Designing a minibinder against a HEPN AbiU2-like protein

An aspartate sits among the leucines of one target helix, a negative charge on an otherwise greasy stretch of surface. The target is a HEPN AbiU2-like domain-containing protein from Empedobacter brevis, and the binder is a 67-residue minibinder with two helices. All structures and outcomes here come from computation, not experiment.

Target sequence: MQLTEKNILNKINEIFDTLTRVNIYKNNILYFISSDLKENMPKHHYELLIVDCYRLLLIDLYKLIFNHRLEILNIFKYVENLNENQSLQFNVSWEKKHKKTISKVKDYTDTNFAYYDFIKFNEFINLGEIATLIMDLNFTFIEICKILDIECPFNALHEEFNFFTYFGTLNKN

Starting binder: MTKKELAIKVLSSMIESYKELYKEALEIIKKNAESGEDERKEKSRAREYYLGKIDVLEYYIDIVEKN

A model of the two together, with the target as the first chain:
């Protein structure tokens, strides 16, 4: 798909929404692992908020990395070419850094699409590797906003929000 | 953006994601089914699975909106 100036702002919004979901899914999984929620949560809520977060996380990562409409590096290259007057030192090729993790995301999405009811945690992608990849995606999005001279809508709320603590606040009165 | 607004936005987005997965599952079932009976059985299973996920997410949205 060929990018145009009119399309780029729509793509930025779609990337922002997708990246927000990715961070929140990650936050839910990490919060759950670090807490004692397992034994106090009904099984179907546990499966929805954790297993489904993991599935949707990998699907959305696939979109950000491989989907030609949301591919963040393709958009970064287009945006970088628009700003020929300033050479930004965003030289980090995170594709090489994360090559193994990215390949696993692709393999998972290609083989576990549709009907897969849950994922064996013993066989899923290392969460530390996924979190590091997400951090580099966040930095890439922030750089895109800088090059375009727009206020980055991605902030601490999007990086820190999780449903477990939020629903806990709703239980009072 | 408030936490309430973010929660609703993300839950709504999860519903849309499951609607997309449901549509893709129906296409895969149609393509791979060995018979009309096999197709009907697999479509019924997919419907039950995905609409169940969506129903729970809509319940969570109702909770957030009431608070």
């Amino acid at each position: 798909m060929q990018l145009t100036e009119k399309n780029i702002l729509n793509k930025i919004n779609e990337i922002f929404d997708t990246l927000t979901r990715v961070n929140i899914y990650k936050n839910n999984i990490l919060y759950f692992i670090s807490s004692d929620l397992k034994e106090n949560m009904p099984k179907h809520h546990y499966e929805l908020l954790i297993v489904d977060c993991y599935r949707l996380l990998l699907i959305d990562l696939y979109k950000l990395i491989f989907n030609h409409r949301l591919e963040i590096l393709n958009i970064f290259k287009y945006v970088e070419n628009l700003n020929e007057n300033q050479s930004l030192q965003f030289n980090v090729s995170w594709e090489k850094k994360h090559k193994k993790t990215i390949s696993k995301v692709k393999d998972y999405t290609d083989t576990n699409f549709a009907y897969y009811d849950f994922i064996k945690f013993n066989e899923f992608i290392n969460l530390g590797e996924i979190a590091t990849l997400i951090m580099d995606l966040n930095f890439t999005f922030i750089e895109i906003c800088k090059i375009l001279d727009i206020e980055c809508p991605f902030n601490a709320l999007h990086e820190e929000f999780n449903f477990f603590t939020y629903f806990g606040t709703l239980n009072k009165n | 953006m408030t936490k309430k607004e973010l929660a609703i936005k993300v839950l709504s987005s999860m519903i849309e994601s499951y609607k997309e997965l449901y549509k893709e599952a129906l296409e895969i079932i149609k393509k791979n089914a060995e018979s009309g009976e096999d197709e009907r059985k697999e479509k019924s299973r997919a419907r039950e699975y995905y609409l169940g996920k969506i129903d729970v997410l809509e319940y969570y949205i109702d909770i957030v909106e009431k608070n």

That aspartate, target Asp52, initially meets binder Tyr18 and Lys53. To one side, target Phe161, Phe163, Tyr166 and Phe167 form an aromatic patch; to the other lie target Phe113 and the loop carrying Tyr116 and Asp117. Each candidate makes replacements in the best design so far and is compared with it, and only improvements are carried forward.

1. What do Lys9Asn, Ala25Met and Arg45His do to the starting binder? Prediction: affinity falls sharply. Binder Lys9 and Arg45 form salt bridges with target Asp17 and Asp117, respectively, and both bridges disappear. The new methionine rests against target Tyr115 and Tyr116, but apparently cannot make up for the lost charge pairing.

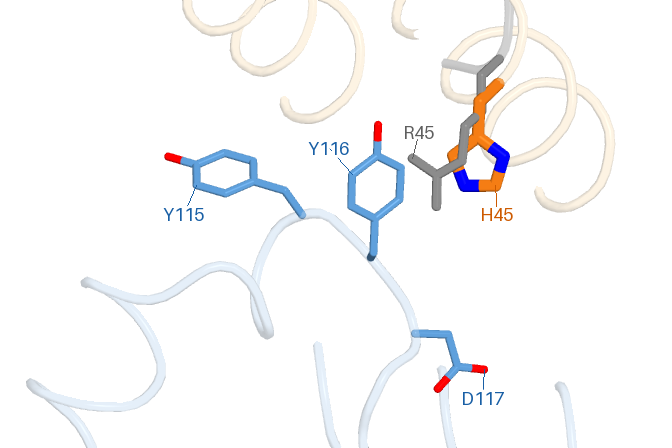
Arg45His near target Tyr115, Tyr116 and Asp117, with the old side chain gray, the new one orange and target residues blue. Throughout, dashed lines are the polar contacts of just the one model drawn; the text counts only contacts that most of the models share.

2. How does the binder fare with Ile29Phe and Ala46Phe? Prediction: it is less likely to bind, by the model. Binder position 29 makes no lasting target contact either way. Binder Ala46 only grazes target Tyr115, whereas the phenylalanine lies against target Tyr116. The interface gains contact, so the contacts do not explain the decline.

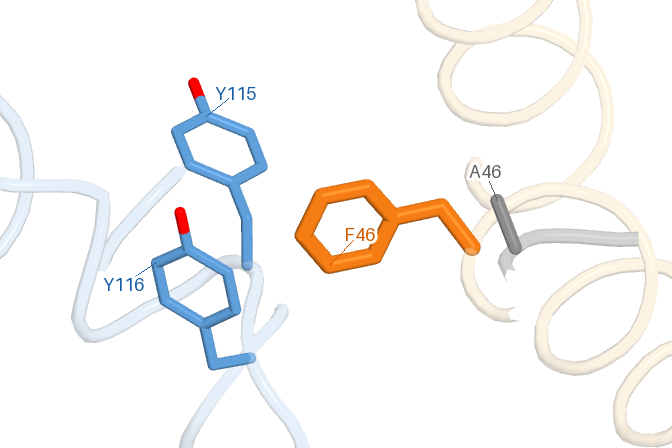
Ala46Phe beside target Tyr115 and Tyr116.

3. What follows from Lys9Thr, Lys53Ile and Val64Leu? Prediction: affinity decreases greatly. The model cannot place this candidate reliably, so its contacts are unknown. The replacements remove the lysines that pair with target Asp17 and Asp52 and enlarge a valine that sits against target Tyr166 and Phe167. Lost charge pairing or crowding could be responsible.

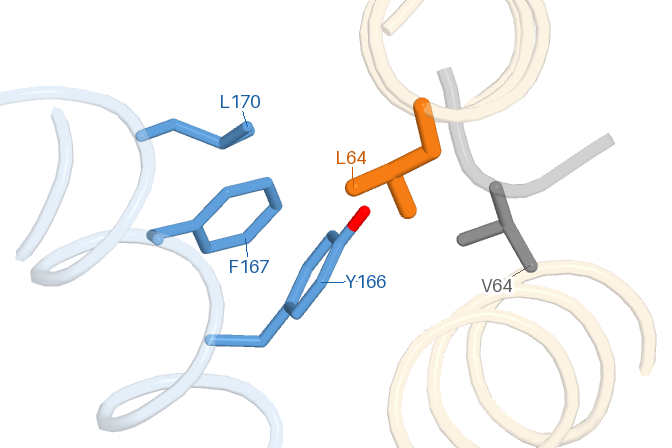
Val64Leu beside target Tyr166, Phe167 and Leu170.

4. What if the candidate carries Ala7Gln and Tyr18Phe? Prediction: it is far less likely to bind, by the model. Phenylalanine keeps the ring against target Asp52 and Leu56 but lacks the hydroxyl that donates a hydrogen bond to that aspartate. Binder position 7 meanwhile trades target Tyr166 for Phe161. The missing bond is a plausible cost, though the glutamine may contribute.

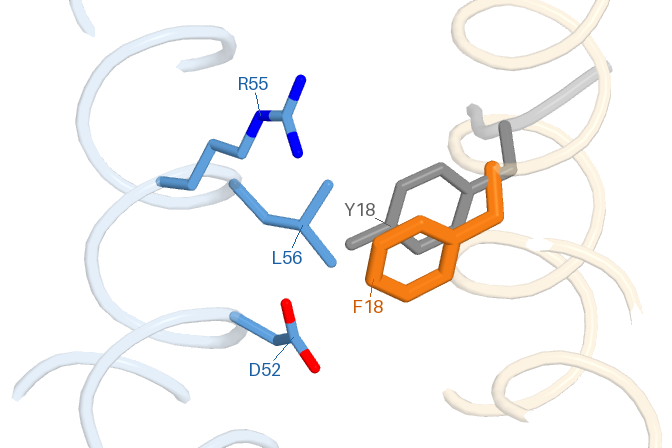
Tyr18Phe with target Asp52, Arg55 and Leu56.

5. Where do Leu6Ile, Ala7Leu and Tyr59Trp take the design? Prediction: affinity falls steeply, and no dependable bound arrangement emerges. Binder Leu6 ordinarily nestles among target Ile24, Leu157, His158 and Phe161, and binder Ala7 meets target Tyr166, while binder Tyr59 has no stable partner. The first two positions stay hydrophobic, so altered branching or bulk may spoil their fit.

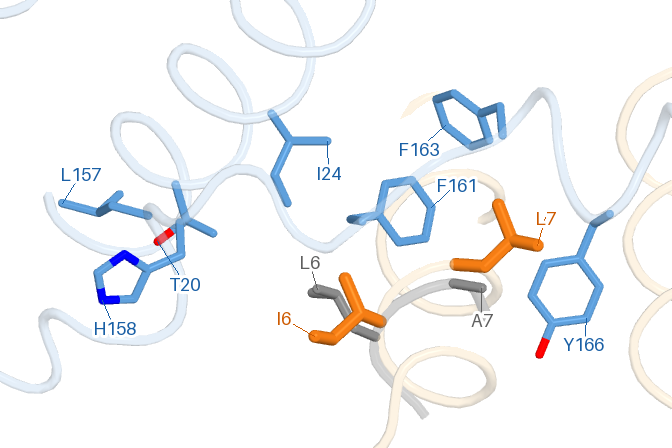
Leu6Ile and Ala7Leu among target Ile24, Leu157, Phe161 and Tyr166.

6. What comes of Ile29Trp with Glu42Val? Prediction: affinity decreases. Neither new side chain holds onto the target, and the original glutamate only brushes target Tyr115. Elsewhere, binder Leu57 and Tyr60 lose target Leu48, and binder Lys53 comes near the similarly positive target Arg55, which suggests an indirect cost.

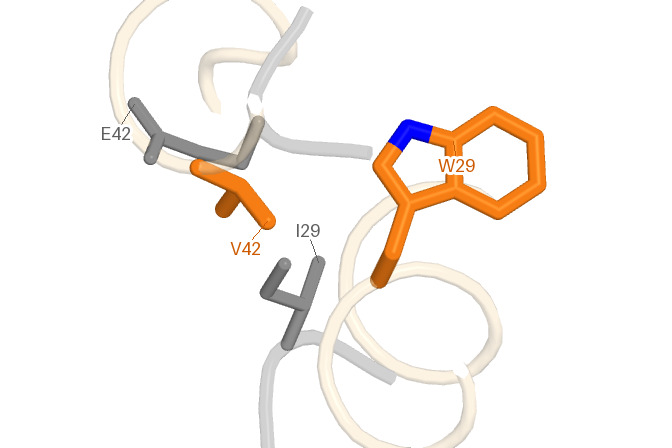
Glu42Val and Ile29Trp, with the old binder superimposed on the new pose and no target residue near enough to draw.

7. How do two histidines, Leu11His and Glu42His, affect binding? Prediction: by the model, the candidate is much less likely to bind. It has no trustworthy placement on the target. Binder Leu11 normally leans on target Phe163, and a polar ring probably suits that nonpolar face poorly, although the two replacements cannot be judged separately.

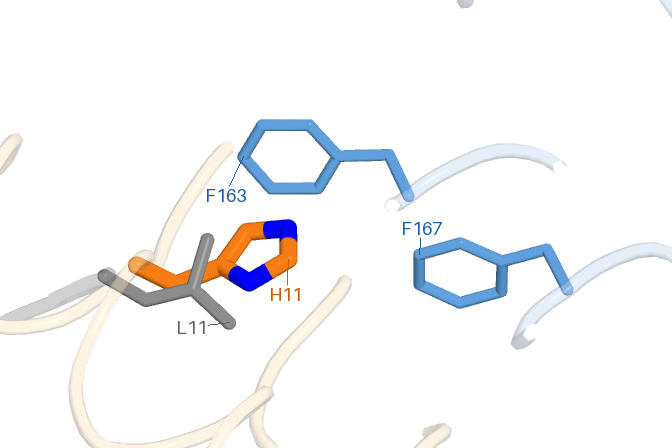
Leu11His next to target Phe163 and Phe167.

8. What should we expect of Leu6Gln, Ala7Glu and Met14Ile? Prediction: a large decrease in affinity, with the binding geometry left uncertain. The first two replacements put polar groups where nonpolar side chains meet target Phe161 and Tyr166. The third swaps a flexible methionine, lying against target Tyr25 and Leu56, for a shorter, branched residue. Any of these could disturb the hydrophobic fit.

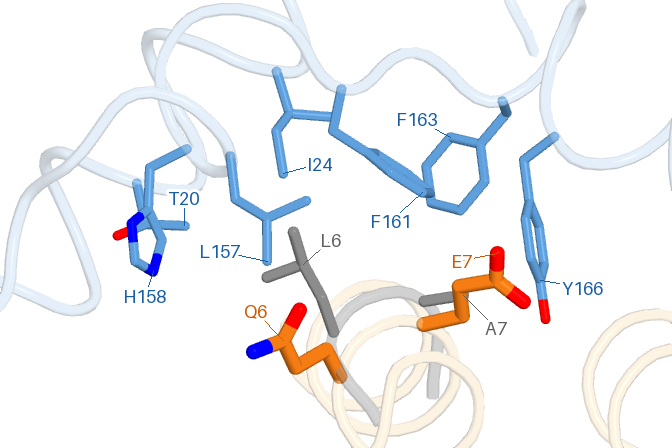
Leu6Gln and Ala7Glu, overlaid on the earlier design's pose, near target Ile24, Phe161 and Tyr166.

9. Which way does affinity move with Met1Ser, Glu20Asn and Glu42Phe? Prediction: it falls. None of the new residues keeps a target contact. Binder Met1 and Glu42 have only glancing contacts to lose, but binder Glu20 forms a salt bridge with target Lys63, so removing that charge is the likeliest cause.

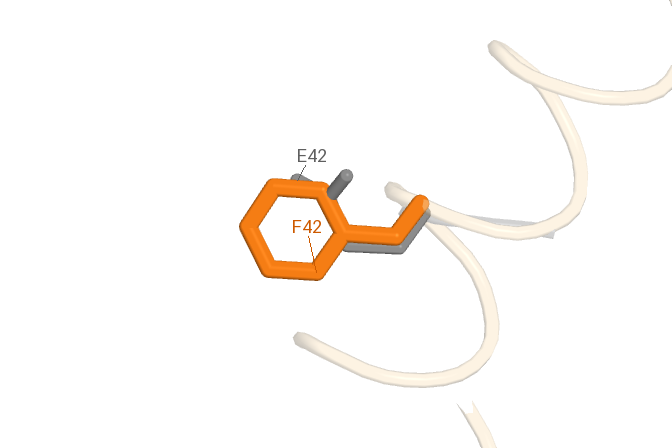
Glu42Phe, with the old binder superimposed on the new pose and no target residue within drawing range.

10. What happens with Leu11Met and Leu21Ala? Prediction: affinity falls a long way, and the model settles on no reliable complex. Binder Leu21 covers target Ile59 and Phe113, which alanine is probably too short to do. Methionine keeps binder position 11 nonpolar but changes the shape offered to target Phe163.

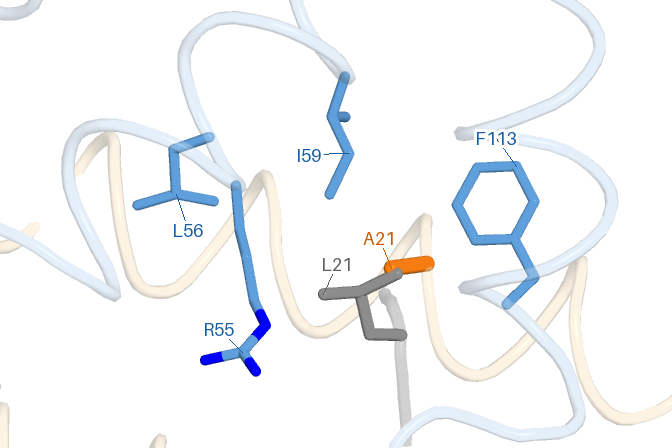
Leu21Ala facing target Leu56, Ile59 and Phe113.

11. How does the design respond to Leu6Val and Ser13Ala? Prediction: it becomes far less likely to bind, by the model. Valine retains target Phe161 but loses the leucine's contacts with target Ile24, Leu157 and His158. Alanine still touches target Arg21 but has no hydroxyl to hydrogen-bond with it. Either loss could matter.

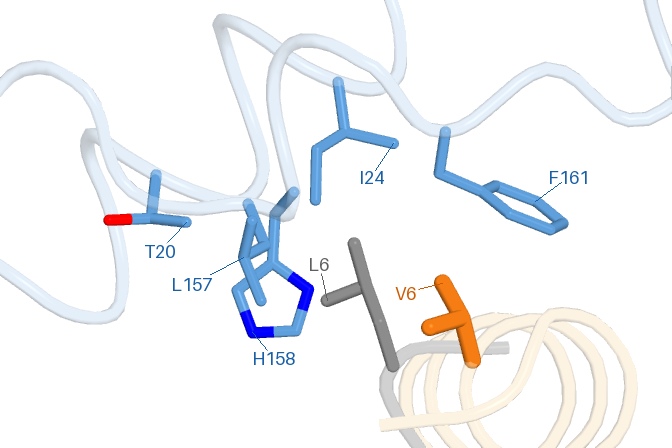
Leu6Val among target Ile24, Leu157, His158 and Phe161.

12. What about Tyr49Leu with Ile63Met? Prediction: affinity decreases steeply, and the candidate cannot be positioned with confidence. Binder Tyr49 only skims target Asp52, Arg55, Tyr116 and Asp117, and binder Ile63 just reaches target Leu170. Such light contacts do not account for so large an effect.

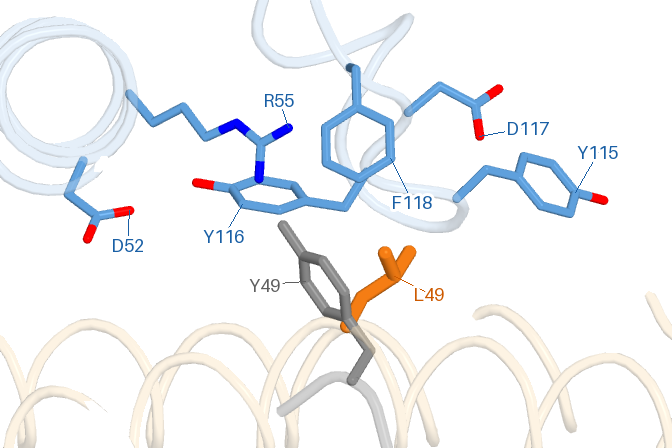
Tyr49Leu near target Asp52, Arg55, Tyr116 and Asp117.

13. What is the effect of Leu11Ala, Glu20Asp and Val56Ser? Prediction: binding is much less likely, by the model, which finds no convincing placement. Alanine and serine offer less nonpolar surface at the positions facing target Phe163 and Leu48. Aspartate keeps the charge that pairs with target Lys63, but on a shorter arm. Reduced reach and coverage may together explain the result.

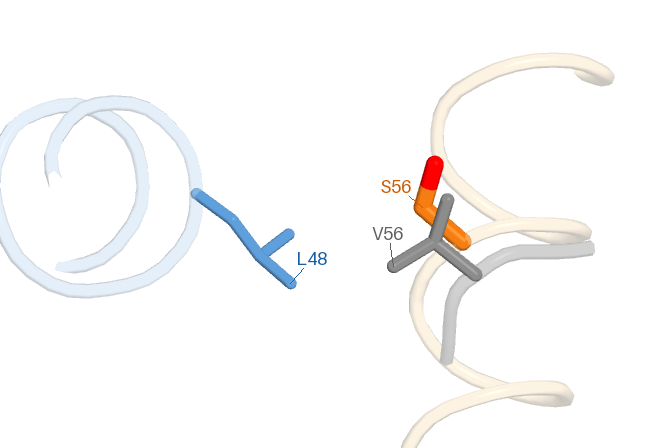
Val56Ser opposite target Leu48.

14. Where do Lys3Glu, Ala7Val and Val56Arg lead? Prediction: affinity rises, and this candidate becomes the best design so far. Arginine preserves the contact with target Leu48 and adds a salt bridge to target Asp52; its hydrocarbon stem and charged tip seem well matched to that mixed surface. Binder Val7 reaches target Phe161 as well as Tyr166, while binder Glu3 keeps only target Tyr166, giving up Leu157 and Phe161. All three replacements carry forward, and none can be credited alone.

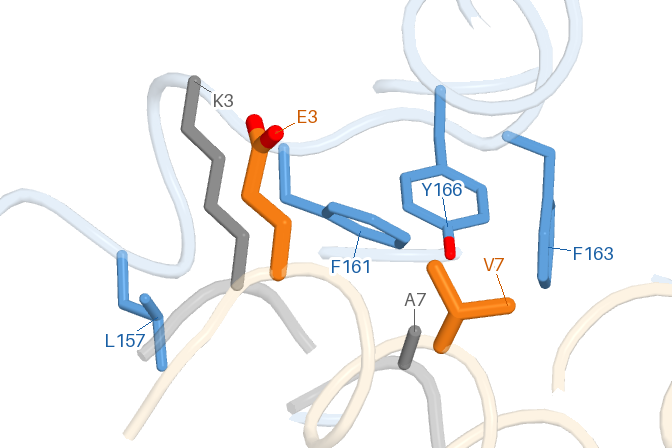
Lys3Glu and Ala7Val beside target Leu157, Phe161, Phe163 and Tyr166.

15. On this new background, what do Glu20Leu and Leu57Tyr do? Prediction: affinity falls sharply. Where binder Leu57 only grazes target Leu49 and Asp52, tyrosine presses against both and hydrogen-bonds to the aspartate. However, binder Leu20 cannot keep the salt bridge to target Lys63, and binder Tyr60 loses target Leu49. The missing charge, or crowding by the new ring, may outweigh the added bond.

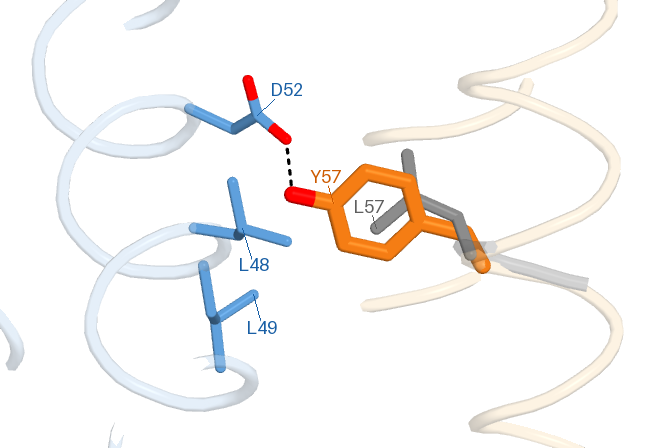
Leu57Tyr with target Leu48, Leu49 and Asp52.

16. How does a candidate with Ser17Gln and Lys53Ala compare? Prediction: it is more likely to bind, by the model, and both replacements join the best design so far. Serine simply touches target Leu56; the longer glutamine keeps that contact and hydrogen-bonds to target Arg21, Tyr25 and Asp60. An amide both donates and accepts hydrogen bonds, which plausibly suits this cluster. Alanine gives up a salt bridge to target Asp52, perhaps affordable because binder Arg56 also supplies one.

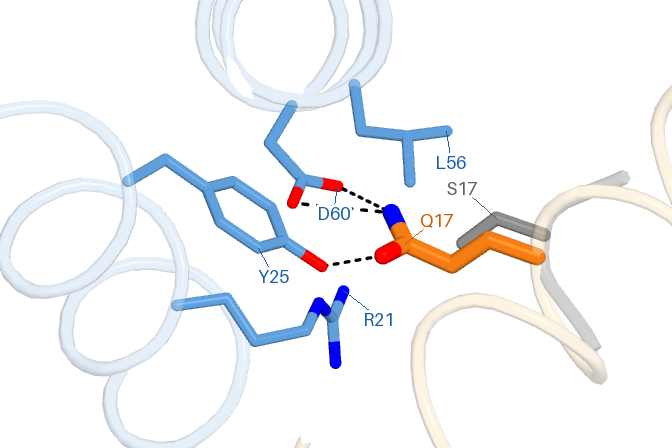
Ser17Gln among target Arg21, Tyr25, Leu56 and Asp60.

17. What results from Arg56Val together with Tyr60Leu? Prediction: affinity decreases. Returning to valine removes the salt bridge to target Asp52 and leaves only a faint touch on target Leu48. Binder Tyr60 lies against target Met41, His45 and Leu49 and hydrogen-bonds to the histidine, whereas leucine hardly reaches the latter two. Both replacements probably loosen the second helix's hold.

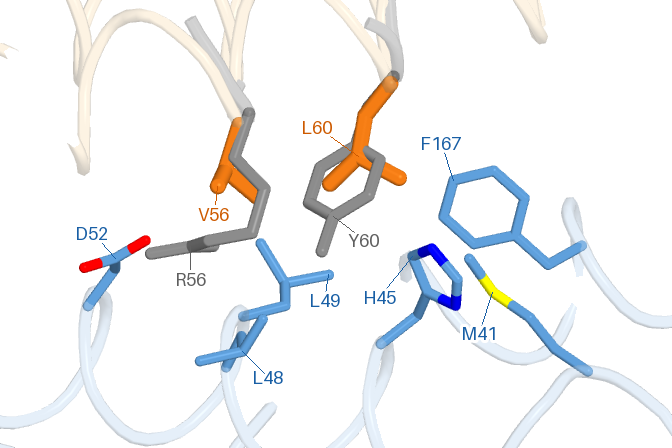
Tyr60Leu and Arg56Val near target Met41, His45, Leu48, Leu49 and Asp52.

18. What do Leu11Asn and Val64Leu bring? Prediction: a large fall in affinity. Asparagine scarcely meets target Phe163, against which the original leucine rests, and binder Leu64 keeps target Phe167 but loses Tyr166. The whole binder shifts, and its Lys4 and Val7 also leave target Tyr166. A poorer fit to the aromatic patch is a reasonable inference.

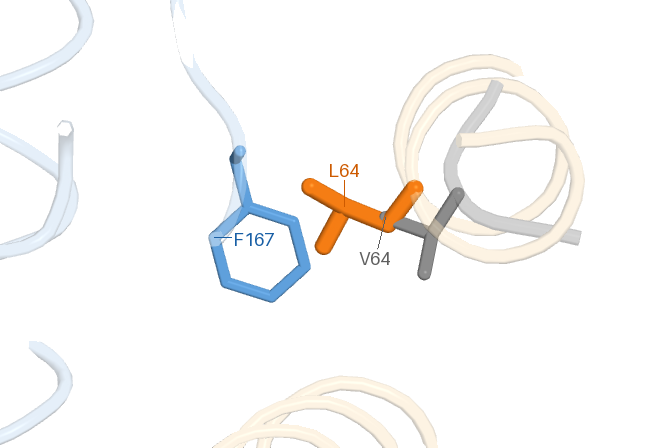
Val64Leu beside target Phe167, with the old binder superimposed on the new pose.

19. How do Lys4Glu, Gln17Glu and Leu57Ile play out? Prediction: the candidate is less likely to bind, by the model. Binder Glu17 forms a salt bridge with target Arg21 and keeps the hydrogen bond to target Tyr25, but brings negative charge close to target Asp60. That repulsion may be only part of the cost: binder Glu4 has little of the lysine's contact with target Tyr166, binder Ile57 just brushes target Asp52, and binder Arg45 loses target Tyr116 and Asp117.

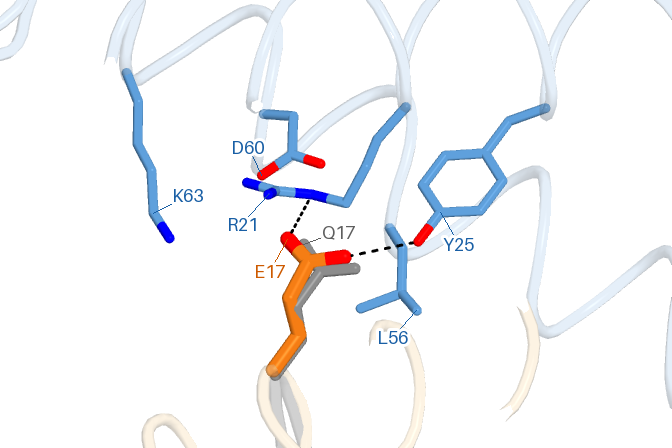
Gln17Glu among target Arg21, Tyr25, Leu56, Asp60 and Lys63.

The best design overall is candidate 16, which carries Lys3Glu, Ala7Val, Ser17Gln, Lys53Ala and Val56Arg. Its predicted affinity is far higher than the starting binder's, and its interface is modelled with confidence.

Final binder: MTEKELVIKVLSSMIEQYKELYKEALEIIKKNAESGEDERKEKSRAREYYLGAIDRLEYYIDIVEKN

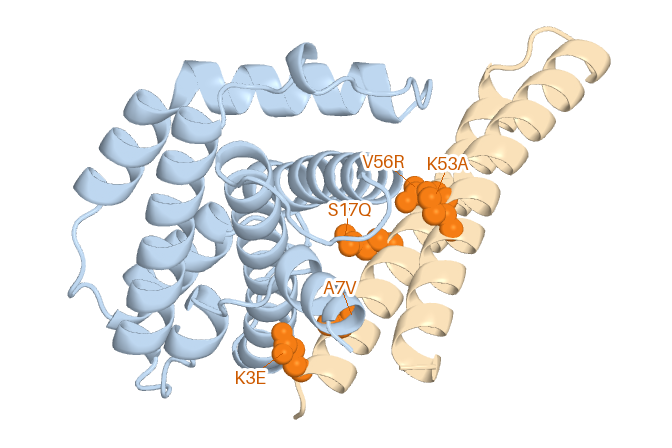
The whole final complex, with the target pale blue, the binder pale orange and side chains that differ from the start as orange spheres.

What, then, does this target want from a binder? Since every candidate combines replacements, preferences at single positions remain inferences. At the aromatic patch, the predictions favor closely fitted nonpolar side chains: binder Leu6, Val7, Val10, Leu11 and Val64. Every candidate that replaces binder Leu6, Leu11 or Val64 fares far worse, even when the substitute is hydrophobic. Binder Met14 continues the nonpolar strip across target Tyr25 and Leu56, and binder Leu21 extends it to target Ile59 and Phe113.

Around target Asp52, the predictions favor side chains with a nonpolar body and a polar tip: binder Tyr18 to donate a hydrogen bond, binder Arg56 to pair with the charge and, farther along, binder Tyr60 to engage target His45. Between target Arg21 and Asp60 they favor a neutral amide at binder position 17. At the target's Tyr116 and Asp117 loop, they favor keeping binder Arg45 and Tyr49. They also favor keeping binder Glu20, although its bridge to target Lys63 is not among the final contacts.

The predictions argue against shrinking the interface leucines or making them polar, stripping hydroxyls from the bonding tyrosines, and placing an acid beside target Asp60. Nor do they reward bulk for its own sake, since a larger side chain can add contact while predicted affinity falls.